Student: We have a type III secretion system chaperone from a Candidatus Competibacteraceae bacterium, and a helical minibinder.

Target: MNLASALAELGDRLGIGVIKLDQNGGCLLAFDDKLVVDIEQATDTPGFHLTATVGPVPGHEREAVFAELLEANLQGRGTGSACLALDADLDEIVLSRSIYRADIEVDYLEQELDAFLTLLEYWQQRSEAGEIGRLRGTVAADTTPIPPLGRGIIRG

Starting binder: NAVVEQVMAQVKEGLRRGFGSAERIRALAQELVQMIVDATGNYDELRAVSRRVKGRIRELIRRYGDEKLKLLYLMVRSLLRRALRRARAQ

This is the structural model for those sequences.
């Protein structure tokens, strides 16, 4: 199905009414009255974007803030399949996820949105606590403890 | 400049009377951003007005700590980012 149909079914599934794209192919959703996600149909290609504001860029220690964002993006270490970015126009830290697919099932959309919201909540809490740029070694956004890695037994 | 004061008047009225549900806050955010877009003729003007409105709302949040004002702010920021991206592509 397409994004519009998947969103309509998702809205019914979540009990928040019909979710409709506006005339520009976007919609704005709020979860728990605090997690705001912008969903937009991709332009000139199949797919969609998830975008959300994490928080303002602090006026001090900006180099350390940007270094942490860059480190978090490295192979998804702190961002999974999303990325952290700078909105230079509004001087804000933004979380974004681009998905390029022609066929979008409602289960897939829900799964991607849940993962995005988990990351957004983690980074927003760090932003509100003033922690971004002050703590090296990004904690995984998944709060489930990572067990010791079971390695391939064969070594070269 | 006049649109900044018009936007802030509506934000302050919401703070005084209460903002209502998340659905009403979303509608207000859409209206405020549309006012800004309608009152600006290019990317540079939109950017300047957007930054001023952002700063003014942040100050109100710092002063009063209203949770629904915070939600309005997040929605306004998301919509401004979309509008600025569109204006830059023009």
């Amino acid at each position: 199905m397409n994004l519009a149909s998947a969103l309509a079914e998702l809205g019914d599934r979540l009990g928040i009414g019909v979710i409709k794209l506006d005339q520009n192919g976007g919609c704005l959703l709020a979860f728990d009255d605090k997690l705001v996600v912008d969903i937009e149909q991709a332009t000139d290609t199949p797919g969609f974007h998830l975008t959300a504001t994490v928080g303002p860029v602090p006026g001090h220690e900006r180099e350390a803030v940007f270094a942490e964002l860059l480190e978090a993006n490295l192979q998804g270490r702190g961002t999974g399949s999303a990325c952290l970015a700078l909105d230079a126009d509004l001087d804000e830290i933004v979380l974004s996820r681009s998905i390029y697919r022609a066929d979008i099932e409602v289960d897939y959309l829900e799964q991607e949105l849940d993962a995005f919201l988990t990351l957004l909540e983690y980074w927003q809490q760090r932003s509100e606590a003033g922690e971004i740029g002050r703590l090296r070694g990004t904690v995984a956004a998944d709060t489930t403890p990572i067990p010791p890695l079971g390695r391939g037994i064969i070594r070269g | 400049n006049a649109v900044v004061e018009q936007v802030m008047a509506q934000v302050k009225e919401g703070l005084r009377r209460g903002f209502g549900s998340a659905e009403r806050i979303r509608a207000l955010a859409q209206e405020l951003v549309q006012m800004i877009v309608d009152a600006t003729g290019n990317y540079d003007e939109l950017r300047a007005v957007s930054r001023r409105v952002k700063g003014r709302i942040r100050e109100l949040i710092r002063r009063y700590g209203d949770e629904k004002l915070k939600l309005l702010y997040l929605m306004v920021r998301s919509l401004l980012r979309r509008a600025l991206r569109r204006a830059r592509a023009q």

How does the binder sit?

Tutor: Its helix 4 lies across the target's strands, covering L28 and V36 and pairing arginines with acids such as E40 and E92. Helix 3 meets the target loop around D89, and helix 2 reaches L28. These structures and all outcomes are predictions, so experiments could disagree. Each candidate is compared with the template, the best design so far.

Student: Take R47N/S50F/L74F. Binder R47 forms a salt bridge with target D89, S50 grazes L90, and L74 rests on V36.

Tutor: It ranks far worse. The model cannot place the binder reliably, so no contacts point to a culprit.

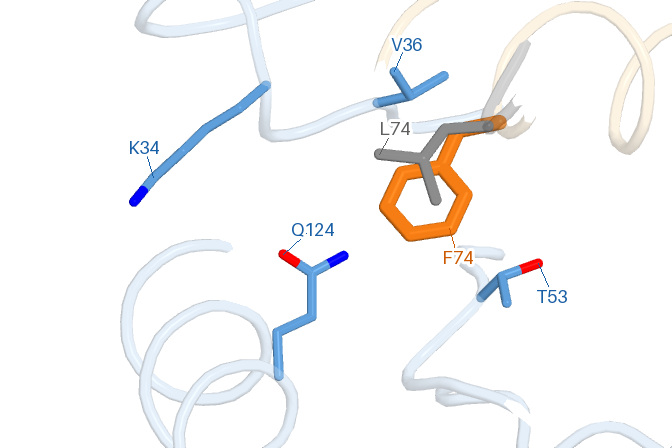
L74F near target V36 and T53, with the old side chain gray, the new one orange and target residues blue. In every panel, a dashed line is a polar contact in that particular model; a bond that most other predictions lack is treated as absent in the text.

Student: And S50V/L71V/R85K? Besides S50, this changes L71, against target D33, and R85, paired with target E40.

Tutor: Predicted affinity falls. V50 and V71 keep similar contacts, but K85 hardly reaches E40, and binder R51 loses its hydrogen bonds to the target loop. That looser hold may be the cost.

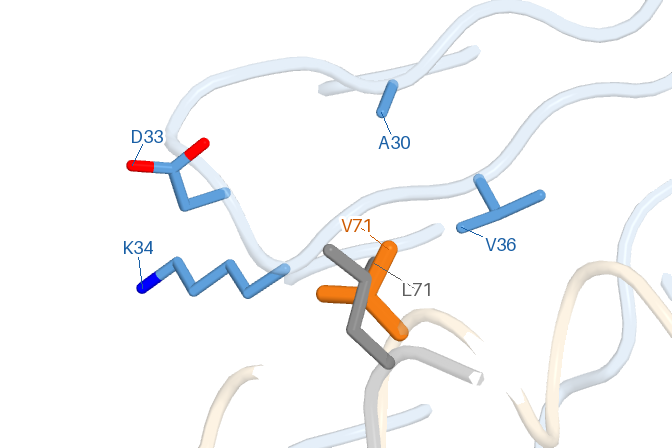
L71V beside target D33 and K34.

Student: What about R26M/M75L? R26 hydrogen-bonds to the backbone of target L28, and M75 lies on L28 and V36.

Tutor: This ranks better and becomes the template. M26 nestles against target L28, I154, R155 and G156, while L75 keeps the old partners. A flexible nonpolar chain plausibly suits this greasy patch, though the two mutations share the credit.

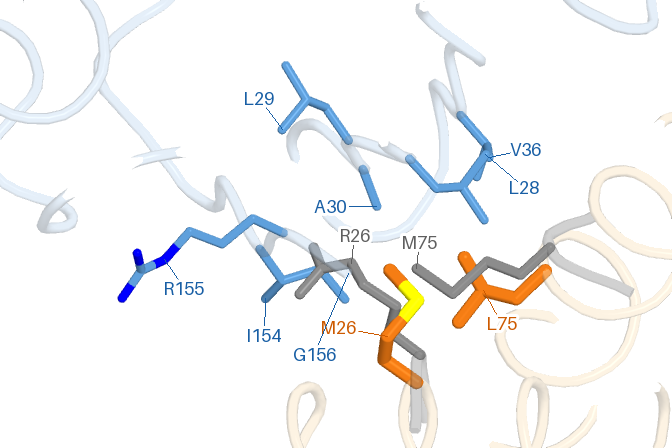
R26M/M75L with target L28, V36 and I154.

Student: Now R77W/R85K/A89Q. R77 touches target T53 and pairs with E92, R85 pairs with E40, and A89 has no lasting contact.

Tutor: Predicted affinity rises, and all three carry forward. W77 spreads over target A52, T53, L90, E92 and V94 and hydrogen-bonds to D87. K85 holds E40 this time, and Q89 stays free. Covering nonpolar surface may repay the lost salt bridge.

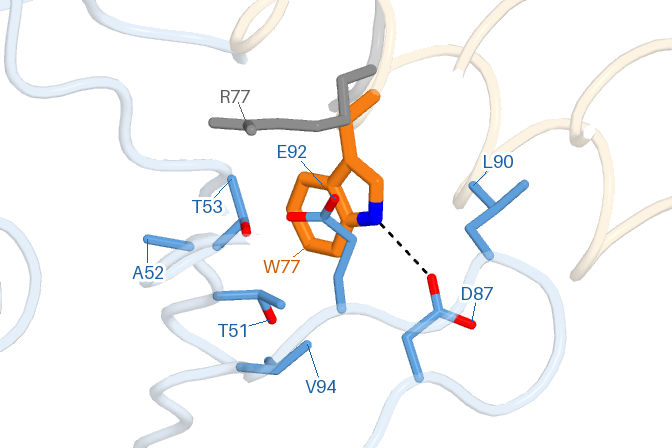
R77W among target T53, D87, L90 and V94.

Student: How about R47Q/L74I? R47 bonds to target D89 and the A88 backbone, and L74 touches V36.

Tutor: The rank is about the same, so the template stays. Q47 hydrogen-bonds to the D89 backbone, and I74 adds target T53. A positive charge at 47 seems dispensable.

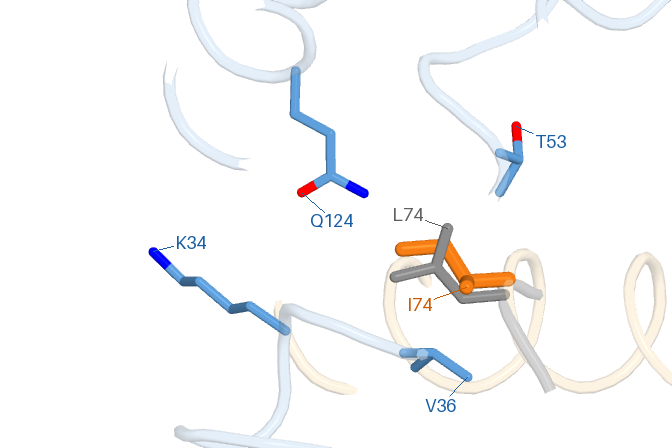
L74I near target V36 and T53.

Student: Consider R58G/R81K/K85R. R58 leans on target P56, R81 touches T51 and pairs with D38 and E40, and K85 pairs with E40.

Tutor: It underperforms badly in silico. The salt bridges survive, but K81 leaves T51 and G58 leaves P56. Lysine lacks arginine's broad, flat tip, and glycine can destabilize a helix; either could matter.

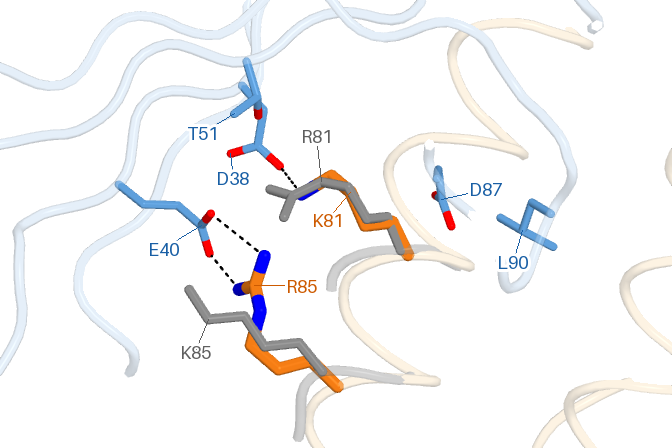
R81K/K85R with target D38, E40 and T51.

Student: Then Y43N/W77F/L84Y? Y43 hydrogen-bonds to target D89, W77 covers the patch around T53, and L84 lies on D89 and L90.

Tutor: By the model, it is far less likely to bind, and the binder shifts position. N43 loses D89, F77 keeps only L90 and E92, and Y84 retains its partners. Losing the tyrosine's hold on the loop may contribute.

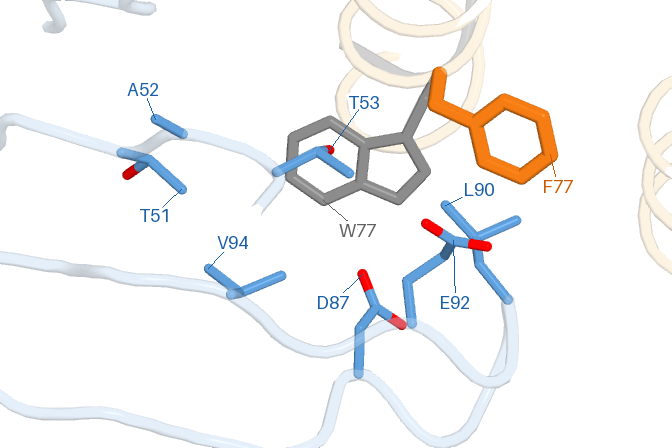
W77F near target T53, L90 and E92.

Student: What of R47H/V76I/W77M? R47 grips the target's D89 loop, V76 has no regular partner, and W77 has its broad footprint.

Tutor: It outperforms the template in silico and replaces it. H47 hydrogen-bonds to the D89 backbone, I76 stays off the target, and M77 touches just L90 and E92. Binder R81 regains a hydrogen bond to target T53. The contacts don't clearly explain the gain, but tryptophan's bulk is evidently unnecessary.

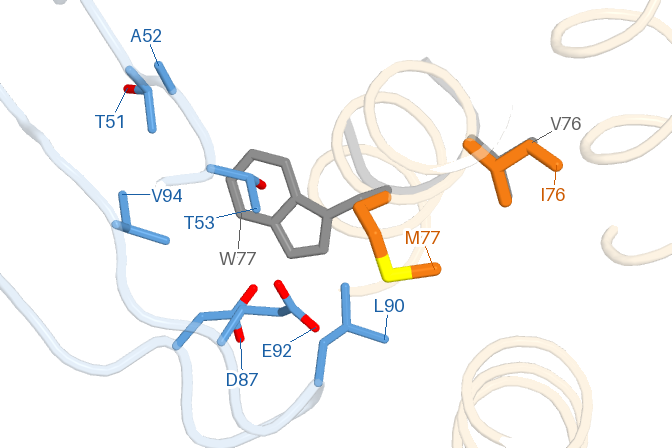
W77M/V76I with target T53, L90 and E92.

Student: Take E67D/L79I. E67 sits near the like charge of target E128, and L79 touches L28.

Tutor: Predicted affinity holds about level, so neither is kept. D67 withdraws from E128, and I79 still meets L28. Any repulsion was probably minor.

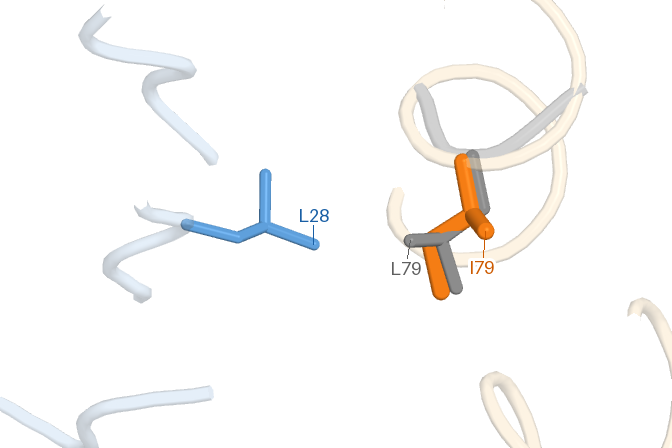
L79I beside target L28.

Student: And R51H/K70R/R82Q? R51 rests on target L90, K70 pairs with E128, and R82 bonds to D22, D38 and the C27 backbone.

Tutor: It ranks alongside the template, which stays. Q82 gives up that network, while H51 bonds to the D89 backbone and R70 keeps E128. Binder R81 picks up D38, perhaps compensating. Exposed salt bridges can also be worth little, since water competes for them.

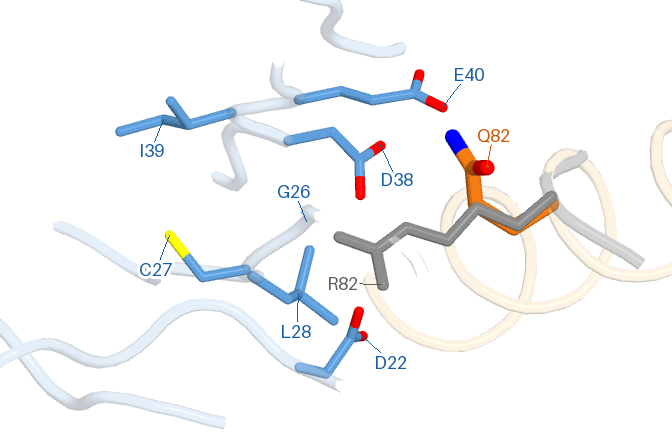
R82Q near target D22, C27 and D38.

Student: What about S50A/L74F/S78L? S50 skims target L90, L74 touches V36 and T53, and S78 touches L28.

Tutor: This is about as likely to bind, by the model, and isn't adopted. A50 still skims L90, F74 adds target Q124, and L78 reaches V36, D38, T51 and A52. Binder R81 loses T53, possibly offsetting the extra packing. So L74F, part of the earlier collapse, can be accommodated.

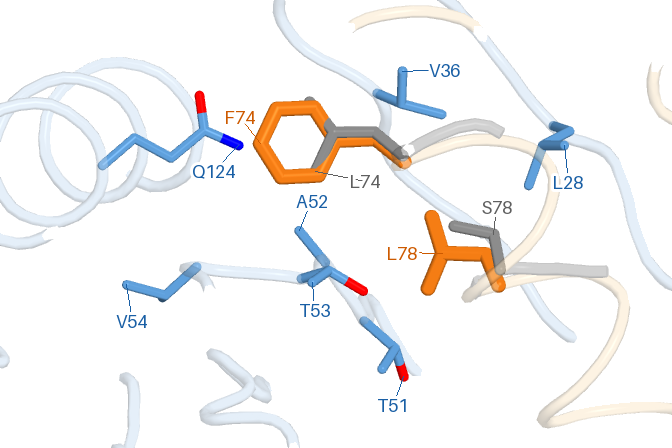
S78L/L74F with target L28, V36, T51 and Q124.

Student: Now K54L/L79A/L84M. K54 bonds to target E92 and the L90 and D91 backbone, L79 touches L28, and L84 touches D89 and L90.

Tutor: That ranks worse. L54 merely leans on L90, A79 loses L28, and M84 keeps its partners. Leucine cannot supply lysine's polar bonds, a likely cost, though the shortened residue 79 could matter too.

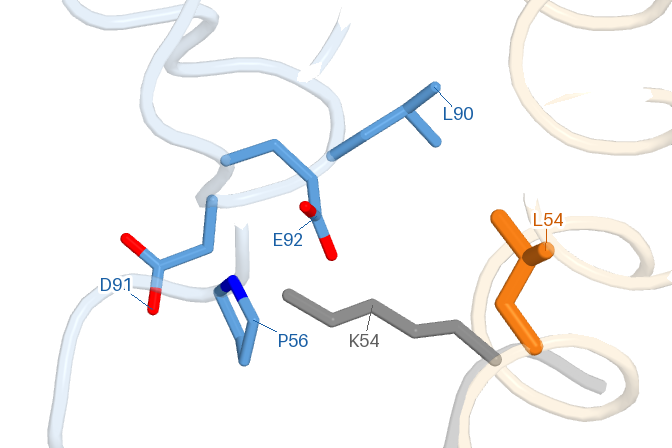
K54L near target L90, D91 and E92.

Student: How about E23Y/L79V/L84Y? E23 touches target I154, L79 touches L28, and L84 lies on the D89 loop.

Tutor: There is no clear change in silico, and the template stands. Y23 and Y84 keep those partners, while V79 only brushes L28. These sites look tolerant, casting suspicion on Y43N or W77F in the earlier L84Y candidate.

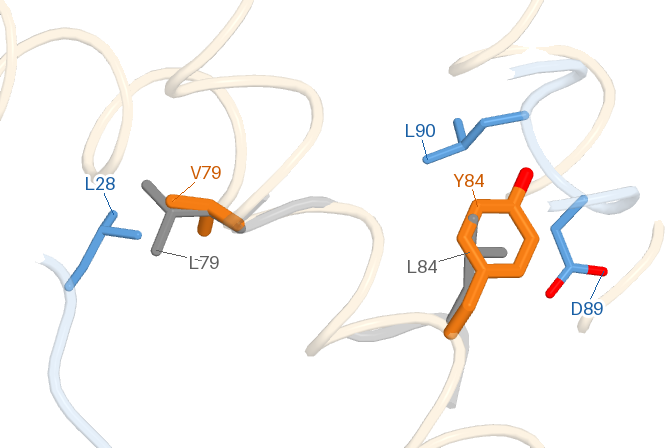
L84Y/L79V with target L28, D89 and L90.

Student: Then Q30E/H47R/R62D? Q30 grazes target G156, H47 bonds to the D89 backbone, and R62 has no stable partner.

Tutor: Predicted affinity barely moves, so we keep the template. R47 restores the salt bridge with D89, while E30 and D62 remain peripheral. This suggests histidine was not the main source of the earlier gain.

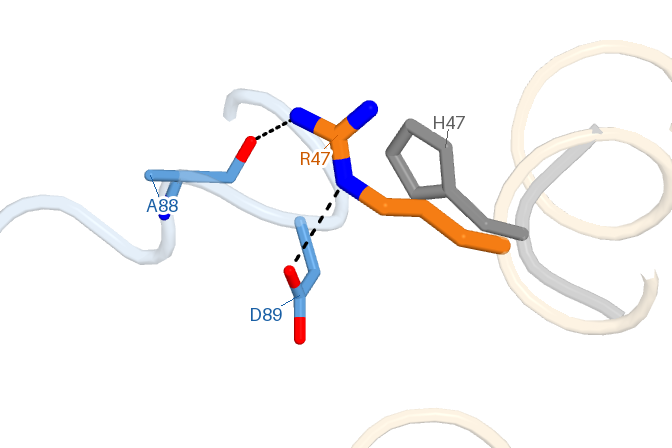
H47R beside target A88 and D89.

Student: Consider R51A/E67Q/R86Y. R51 rests on target L90, E67 is near E128, and R86 hardly touches N24.

Tutor: It ties with the template, more or less, and is set aside. A51 and Q67 make no lasting contact, and Y86 settles on N24. R51 appears expendable here, unless the other mutations mask its loss.

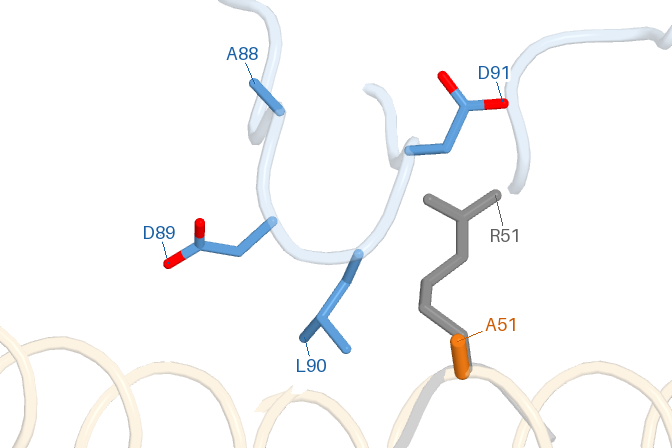
R51A near target D89 and L90.

Student: And K54Q/L75R/M77F? K54 holds target E92 and the nearby backbone, L75 covers L28 and V36, and M77 meets L90 and E92.

Tutor: It underperforms in silico. Q54 keeps hydrogen bonds to L90 and E92 but loses the salt bridge, R75 brings charge onto L28 and V36, and F77 touches only L90. Each is a plausible cost.

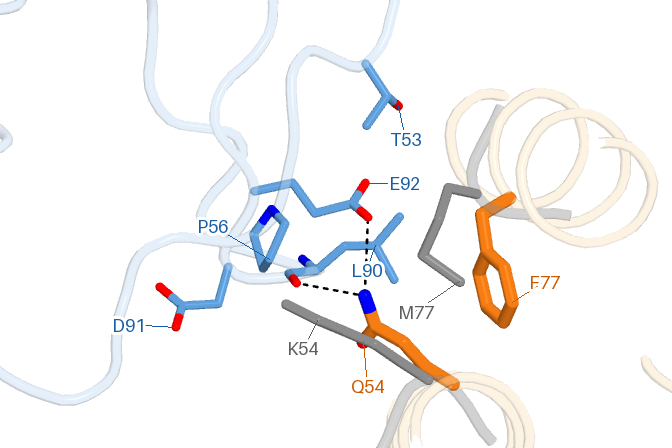
K54Q/M77F with target L90, D91 and E92.

Student: Which design is best overall?

Tutor: The one carrying R26M/R47H/M75L/V76I/R77M/R85K/A89Q. It ranks far better than the start, with a confidently predicted interface.

Final binder: NAVVEQVMAQVKEGLRRGFGSAERIMALAQELVQMIVDATGNYDELHAVSRRVKGRIRELIRRYGDEKLKLLYLLIMSLLRRALKRARQQ

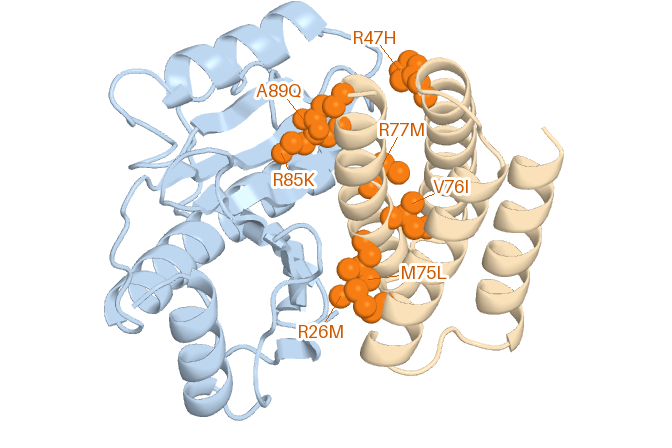
The final complex, with the target pale blue, the binder pale orange and side chains that differ from the start as orange spheres.

Student: So what does this target want?

Tutor: The predictions favor nonpolar packing bordered by well-placed polar groups. Binder M26 and L75 cover the target's L28, I154 and V36 patch, and position 77 does well with methionine or tryptophan against target L90 and E92. Around these, they favor Y43 hydrogen-bonding to target D89, K54 pairing with E92, R58 on P56 and R81 reaching T51 and T53. Binder positions 51, 67, 74, 82 and 84 look more forgiving.

They disfavor candidates that remove K54's charge, shorten Y43 or R81, or put glycine at 58, arginine at 75 or phenylalanine at 77. Those mutations all came in groups, so each warning is an inference.